# Side-chain changes in a nanobody modelled against Ten1

The target is the CST complex subunit Ten1 from Dothideomycetes: MSGPVPSNLVLLGDLGKCAPGTKVRFLGCVEEYVIKTGTLRLKHDFSASSAPVVANVDIEHVLERVKRSDLELGTWLNVIGHVEHRPEKGVFIQAVAIWDAGNVDLKAYEKAVEKRKEVG

The starting nanobody, numbered sequentially along its chain: QVQLVESGGGLVQAGGSLRLSCAASGSVSGIGNMGWYRQAPGKQRDFLAVILKIGITDYADSVKGRFTISRDNAKNTAYLQMNSLKVEDTAVYYCAAGKSARLEFDYWGQGTQVTVSS

Here is the predicted structure of the unmutated complex.
Amino acid sequence: MSGPVPSNLVLLGDLGKCAPGTKVRFLGCVEEYVIKTGTLRLKHDFSASSAPVVANVDIEHVLERVKRSDLELGTWLNVIGHVEHRPEKGVFIQAVAIWDAGNVDLKAYEKAVEKRKEVG
Amino acid sequence: QVQLVESGGGLVQAGGSLRLSCAASGSVSGIGNMGWYRQAPGKQRDFLAVILKIGITDYADSVKGRFTISRDNAKNTAYLQMNSLKVEDTAVYYCAAGKSARLEFDYWGQGTQVTVSS
């Protein structure tokens, strides 16, 4: 059985280290949707140890699947997408899937990311 | 393939209120955003407000706090509630709609006149 290219499970704060075209999966919390550019701004706040980092997510290709609740301030989302480096604007993610993460366990997520790095 | 019809324009005294409506018809299932612009004589068309299908809004600084955009997705209708109107709000008000979730519009109404008297 074959399927799509596996995504790399990453922390939002490490998206800038990914090469362009890398397929990633990460968690982020909705901070803002910038209507002018169609850009969803997500954060991942590790309140104990790090400053907030914001990811820029282009949702053009997932518009028909996105619900109002997915974009409300404070909603945690799973994102699968491809890393893009946009000149003068930094790192963007072109989303291919977004869905509500519900009651996310951030510590379990962080452990899963660390485990993935050790294997790969 | 989408038609937009504005209503609710007219003459109002300064300090008063008006509510504009914009009803969309035709191939409406693909509408992702609706917005309002205005154009005073001799001036460019100015952005006022936009609302996404999912309820996210944005406003021009000049109308924040006085104007409120809303929409009824079941009726494919957007509304602009205009409060505390000033003479400088006098303009033709245009409804716009598009298929995207950004400030990009494919369809425009014919406009409705709003005149604010002192």

The structures described here, and every outcome drawn from them, were computed rather than measured.

## Round 1: L52W, D58M and L103Y

Making L52W, D58M and L103Y together lowered predicted affinity sharply. In the starting design, our first reference, CDR2 residue Leu52 lay against the target's Tyr33 and Ile35, and binder Asp58 grazed Ile35. CDR3 residue Leu103 formed a main-chain hydrogen bond with Ile35 and rested on Lys36. The variant could not be placed reliably, perhaps because two aromatics crowded this patch.

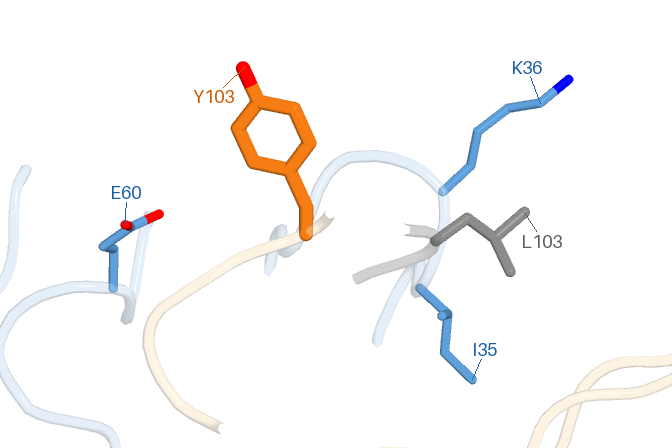
L103Y near target Ile35, Lys36 and Glu60, with the variant laid onto the earlier pose (old side chain gray, new orange, target residues blue). Dashes in these pictures mark polar contacts in a single prediction; only those that persist from model to model count as bonds in the text.

## Round 2: G55Y and L103Y

Predicted affinity fell with G55Y and L103Y. Gly55, in CDR2, had only brushed the target's Arg68, and the variant had no dependable binding mode. Tyrosine is bulkier than either residue it replaced and restricts the backbone more than glycine, so either change could have been responsible.

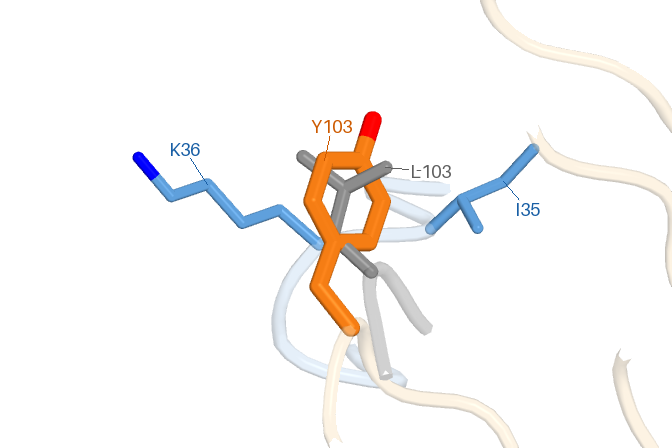
L103Y beside target Ile35 and Lys36.

## Round 3: R102W

On its own, R102W was predicted to be damaging. Arg102 in CDR3 had formed salt bridges with the target's Asp58 and Glu60, and with tryptophan the model settled on no clear arrangement. A neutral ring cannot pair with carboxylates as arginine does, which suggests that the charge mattered.

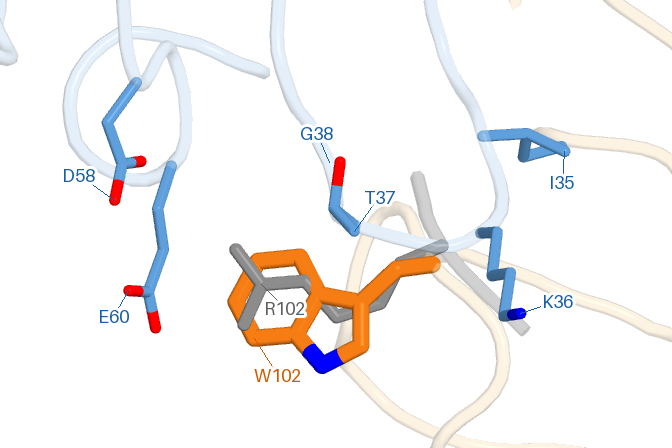
R102W with target Ile35 to Gly38, Asp58 and Glu60.

## Round 4: S100L

S100L was predicted to be tolerated, with affinity about the same. Ser100 in CDR3 had just reached the target's Leu63, whereas the leucine leaned on Glu60. A hydrophobic side chain probably gains little against an acidic loop residue. The reference kept serine.

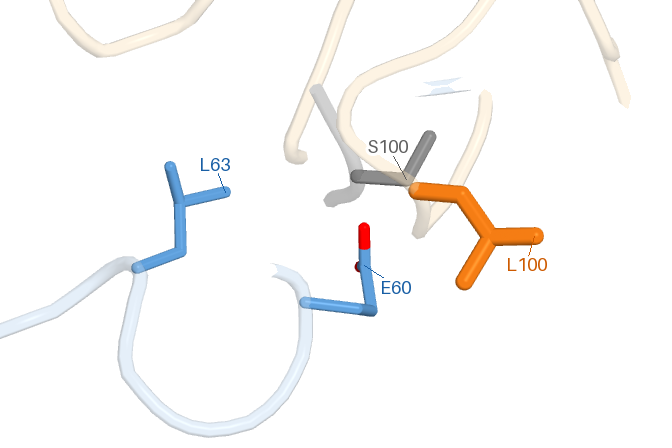
S100L near target Glu60 and Leu63.

## Round 5: V50S, I54Y and S100M

With V50S, I54Y and S100M, predicted affinity was much lower. In CDR2, Val50 had covered the target's Ile35, and Ile54 had sat against its helical Arg68 and Leu71. No convincing complex emerged. Since position 100 had accepted leucine, I would suspect the polar serine or the bulky tyrosine before the methionine.

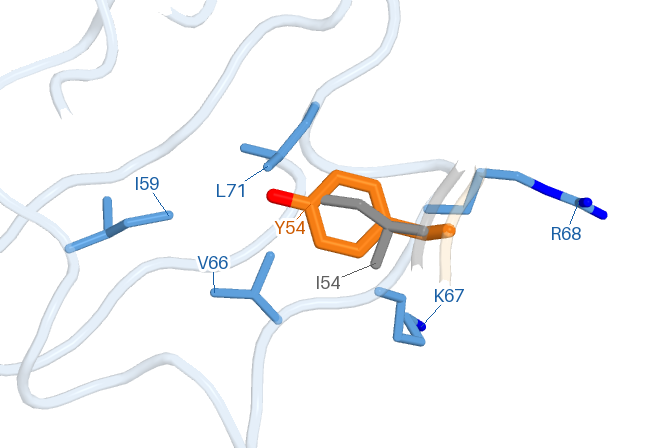
I54Y, with the variant laid onto the earlier pose, near target Ile59, Val66, Lys67, Arg68 and Leu71.

## Round 6: L52Q and I56T

The pair L52Q and I56T produced a large fall in predicted affinity. Binder Leu52 and Ile56 had shared the target's Tyr33 and Ile35, with Ile56 also reaching Leu71. The variant's placement was uncertain. Both changes put polar groups against a largely hydrophobic surface, where they would probably shed water without adequate compensation.

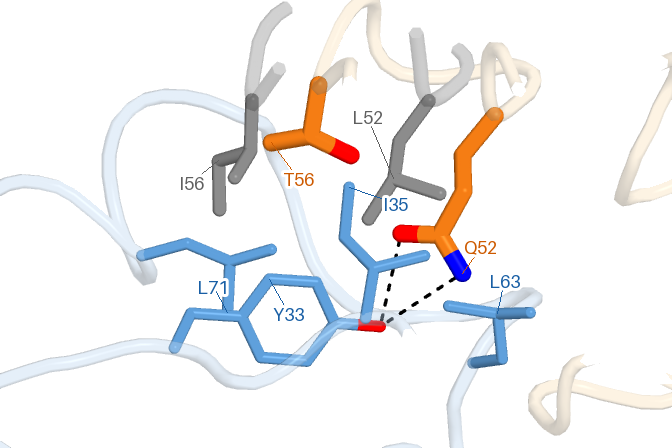
I56T and L52Q with target Tyr33, Ile35, Leu63 and Leu71.

## Round 7: I56L

Predicted affinity rose with I56L, and this variant became the reference. Isoleucine had touched the target's Tyr33, Ile35 and Leu71; leucine kept Tyr33 and exchanged the other two for Arg68. The two side chains differ in where they branch, so shape was the likely advantage. Neighbouring Gly55 now made a backbone hydrogen bond to Arg68, which may also have helped.

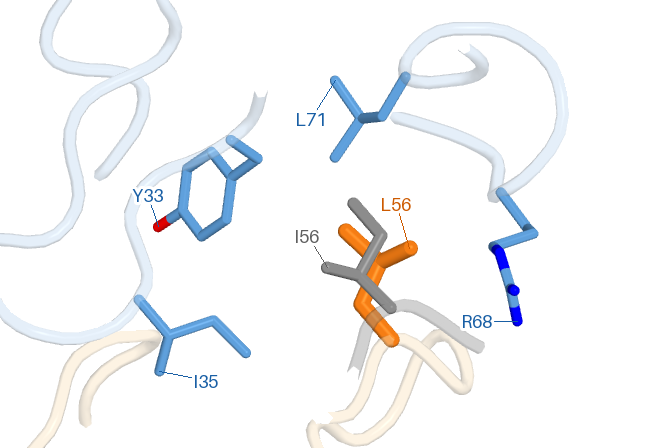
I56L among target Tyr33, Ile35, Arg68 and Leu71.

## Round 8: L52V, I54V and G55A

Together, L52V, I54V and G55A were predicted to be very damaging, and no trustworthy pose was found. In the reference, Ile54 only skimmed the target's Val66, Arg68 and Leu71. Valine at 52 may have fallen short of Tyr33 and Ile35, or alanine at 55 may have disturbed the backbone that bonded to Arg68. Staying nonpolar was not enough.

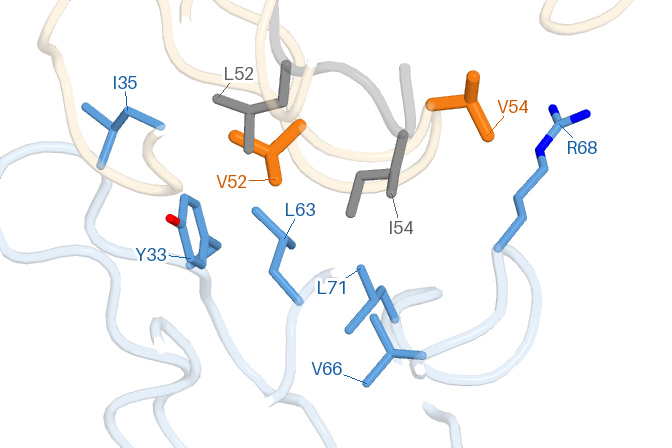
L52V and I54V with target Tyr33, Ile35, Leu63, Val66, Arg68 and Leu71.

## Round 9: L52Y and L103R

Predicted affinity decreased steeply after L52Y and L103R. The two binder leucines had both contacted the target's Ile35, one by packing and one through its backbone, and the variant's position was unresolved. Tyrosine may have been too large at 52, while arginine at 103 would have brought positive charge beside the target's Lys36.

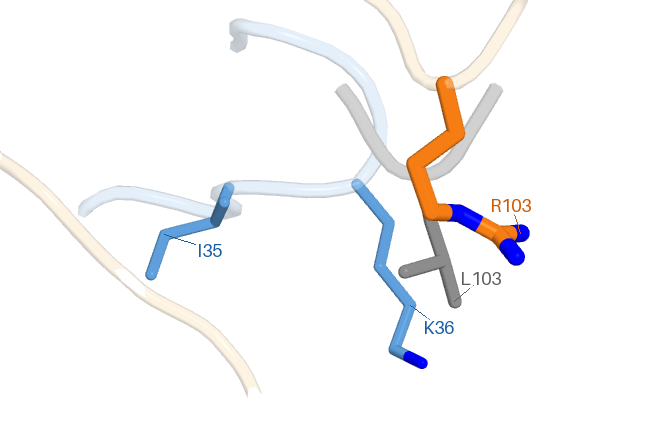
L103R next to target Ile35 and Lys36.

## Round 10: L52K and L56T

L52K with L56T left predicted affinity far lower. These leucines had both rested on the target's Tyr33, with Leu52 also on Ile35 and Leu56 on Arg68. The model offered no credible docking. As in round 6, the likely cost was a loss of hydrophobic packing, here compounded by a charge.

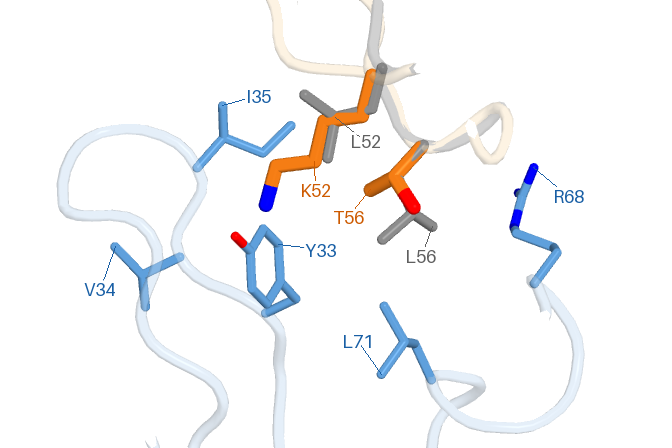
L56T and L52K, with the variant laid onto the earlier pose, near target Tyr33, Val34, Ile35, Arg68 and Leu71.

## Round 11: L103E

Predicted affinity was essentially unchanged by L103E. Glutamate preserved the main-chain hydrogen bond to the target's Ile35 and the packing on Lys36, and added a salt bridge to that lysine. The cost of desolvating the two charges may have cancelled their attraction. The reference retained Leu103.

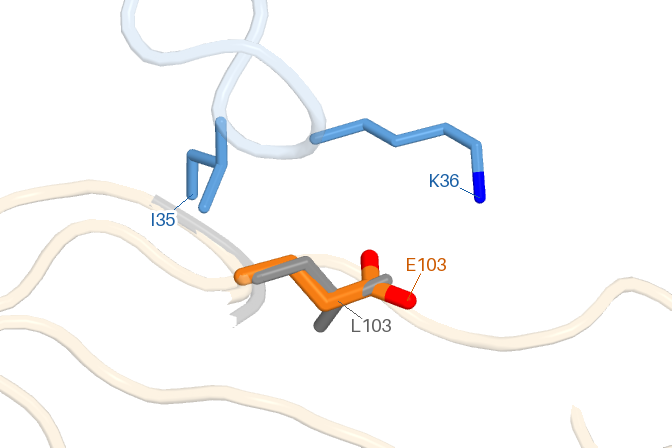
L103E alongside target Ile35 and Lys36.

## Round 12: L52E, A101L and R102H

Combining L52E, A101L and R102H made predicted affinity fall a long way. In CDR3, Ala101 had bonded through its backbone to the target's Tyr33 and touched Leu63, while Arg102 lay on Thr37 and paired with both acids. The variant had no well-defined pose. Glutamate would suit the hydrophobic site at 52 poorly, and histidine is shorter than arginine and mostly neutral, but the effects could not be separated.

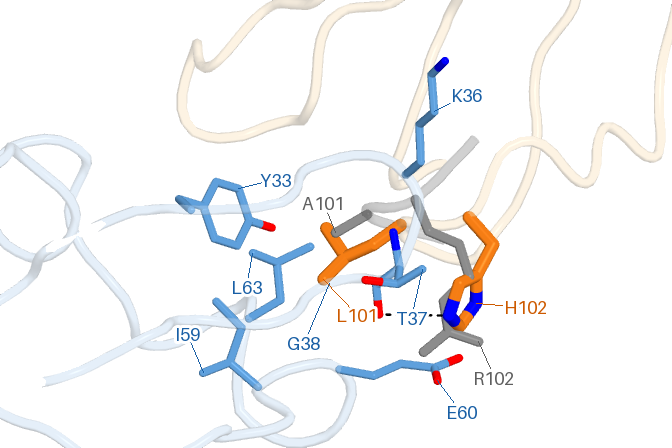
A101L and R102H with target Tyr33, Lys36, Thr37, Gly38, Ile59, Glu60 and Leu63.

## Round 13: S100F and A101L

S100F and A101L increased predicted affinity, and both were carried into the reference. Ser100 had no persistent contact by this stage, and Phe100 only lightly touched the target's Glu60 and Leu63. Leu101 kept alanine's backbone bond to Tyr33 and its packing on Leu63, while binder Val50 lost contact with Ile35. Extra hydrophobic cover near Leu63 is plausible, but the contacts did not clearly explain the gain or assign it to either change.

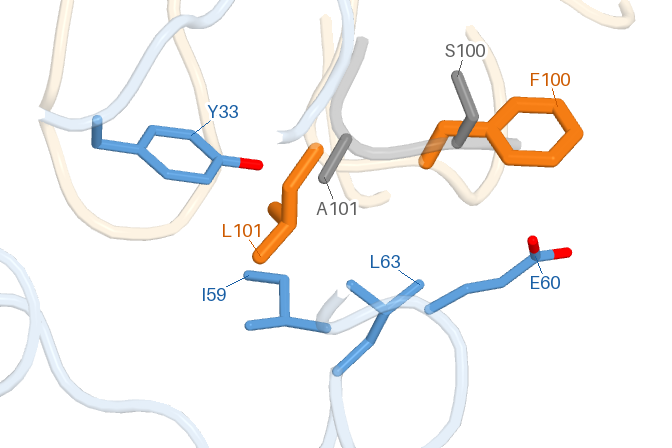
A101L and S100F near target Tyr33, Ile59, Glu60 and Leu63.

## Round 14: G55S, D58T and L101I

Predicted affinity was far lower with G55S, D58T and L101I. Binder Gly55 and Leu101 had supplied backbone hydrogen bonds to the target's Arg68 and Tyr33, respectively, while binder Asp58 made only glancing contact with Ile35. With no reliable complex to inspect, I could only infer that serine or isoleucine might have strained one of those bonds.

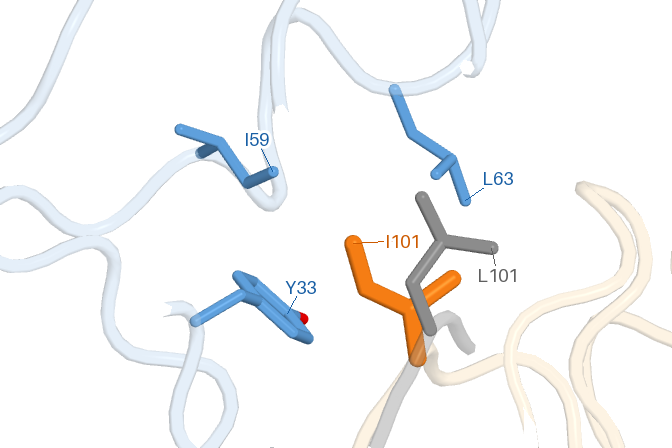
L101I with target Tyr33, Ile59 and Leu63.

## Round 15: L101I

Even alone, L101I caused a steep decrease in predicted affinity, enough to account for round 14. The modelled complex became uncertain, whereas both alanine and leucine had bonded to the target's Tyr33 and packed on Leu63. Isoleucine branches at the beta carbon, so bulk next to the hydrogen-bonding backbone was the likely problem.

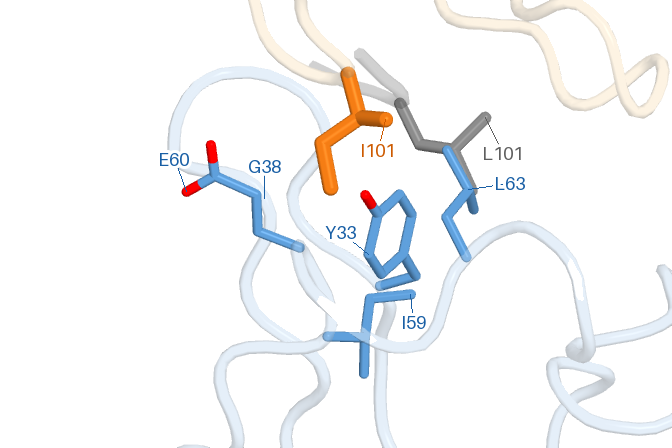
L101I amid target Tyr33, Gly38, Ile59, Glu60 and Leu63.

## Round 16: K99E and R102Y

The changes K99E and R102Y were predicted to be strongly damaging, leaving no secure placement. Lys99 in CDR3 had scarcely met the target's Leu63, but Arg102 had lain along Thr37 and Gly38 and formed a salt bridge with Glu60. Losing that ion pair would fit round 3, and making CDR3 more negative near an acidic patch may have added to the cost.

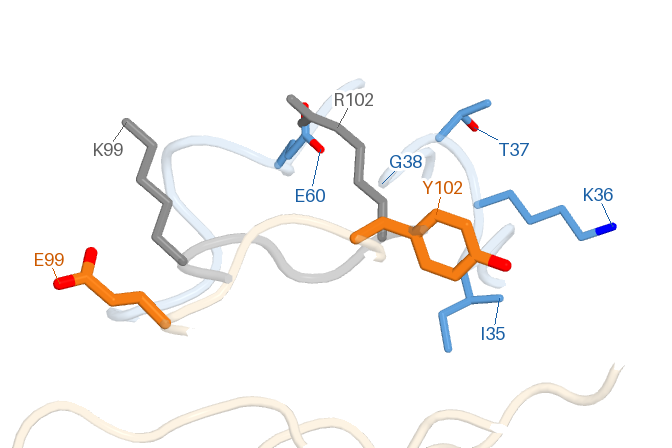
R102Y and K99E with target Ile35 to Gly38 and Glu60.

## Round 17: V28T, G32Y and L101A

Predicted affinity rose substantially with V28T, G32Y and L101A, and all three were kept. In CDR1, neither Val28 nor Gly32 had made lasting contact; Thr28 still made none, but Tyr32 packed on the target's Leu63. The restored Ala101 kept its Tyr33 bond and Leu63 contact and added a backbone hydrogen bond to Glu60.

Elsewhere, binder Val50 regained Ile35, while Ile54 lost Leu71 and Arg102 lost Thr37 and Gly38. The smaller residue at 101 may have made room for the tyrosine, although no variant isolated either contribution.

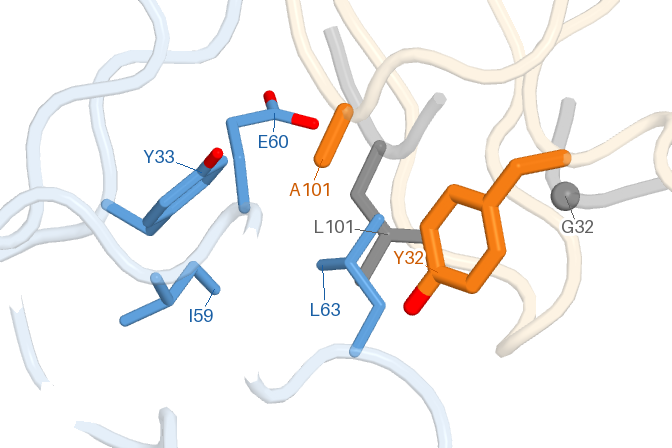
L101A and G32Y near target Tyr33, Ile59, Glu60 and Leu63.

## The resulting design

The round 17 variant was the best overall, with a confidently modelled interface and much higher predicted affinity than the start. It differed from the starting nanobody by V28T, G32Y, I56L and S100F.

Its sequence: QVQLVESGGGLVQAGGSLRLSCAASGSTSGIYNMGWYRQAPGKQRDFLAVILKIGLTDYADSVKGRFTISRDNAKNTAYLQMNSLKVEDTAVYYCAAGKFARLEFDYWGQGTQVTVSS

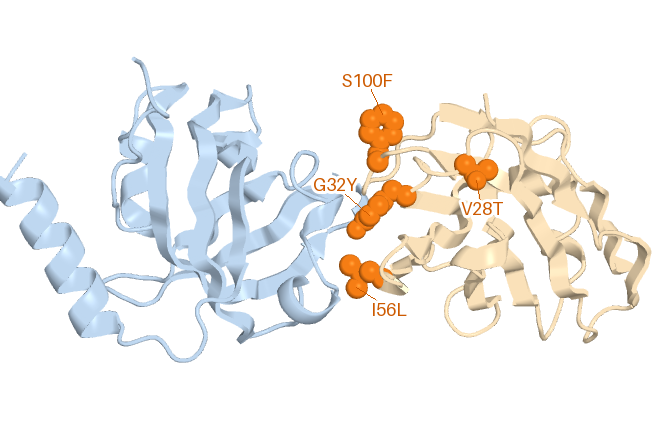
The whole final complex, with the target pale blue, the binder pale orange and the side chains that differ from the start as orange spheres.

## What Ten1 wants from a binder

The predictions favored aliphatic packing from CDR2: Val50 on the target's Ile35, Leu52 on Tyr33 and Ile35, Ile54 on Arg68, and Leu56 on Tyr33, Arg68 and Leu71. Binder Asp58 also rested on Ile35, and Gly55 bonded to Arg68 through its backbone. Leucine outperformed isoleucine at 56. Every variant that replaced Leu52 or Gly55 had lower predicted affinity, though always with other changes present.

In CDR3, the models favored alanine or leucine at 101, preserving the backbone bond to the target's Tyr33, and arginine at 102 to pair with Glu60. Position 103 bonded to Ile35 through its main chain and accepted leucine or glutamate, while 100 tolerated large hydrophobic residues. The best model combined Ala101 with a CDR1 tyrosine at 32, both against the target's Leu63.

The predictions argued most directly against isoleucine at 101 and tryptophan in place of Arg102. Less certainly, they disfavored polar residues or large rings in the CDR2 hydrophobic cluster, and tyrosine or arginine at 103.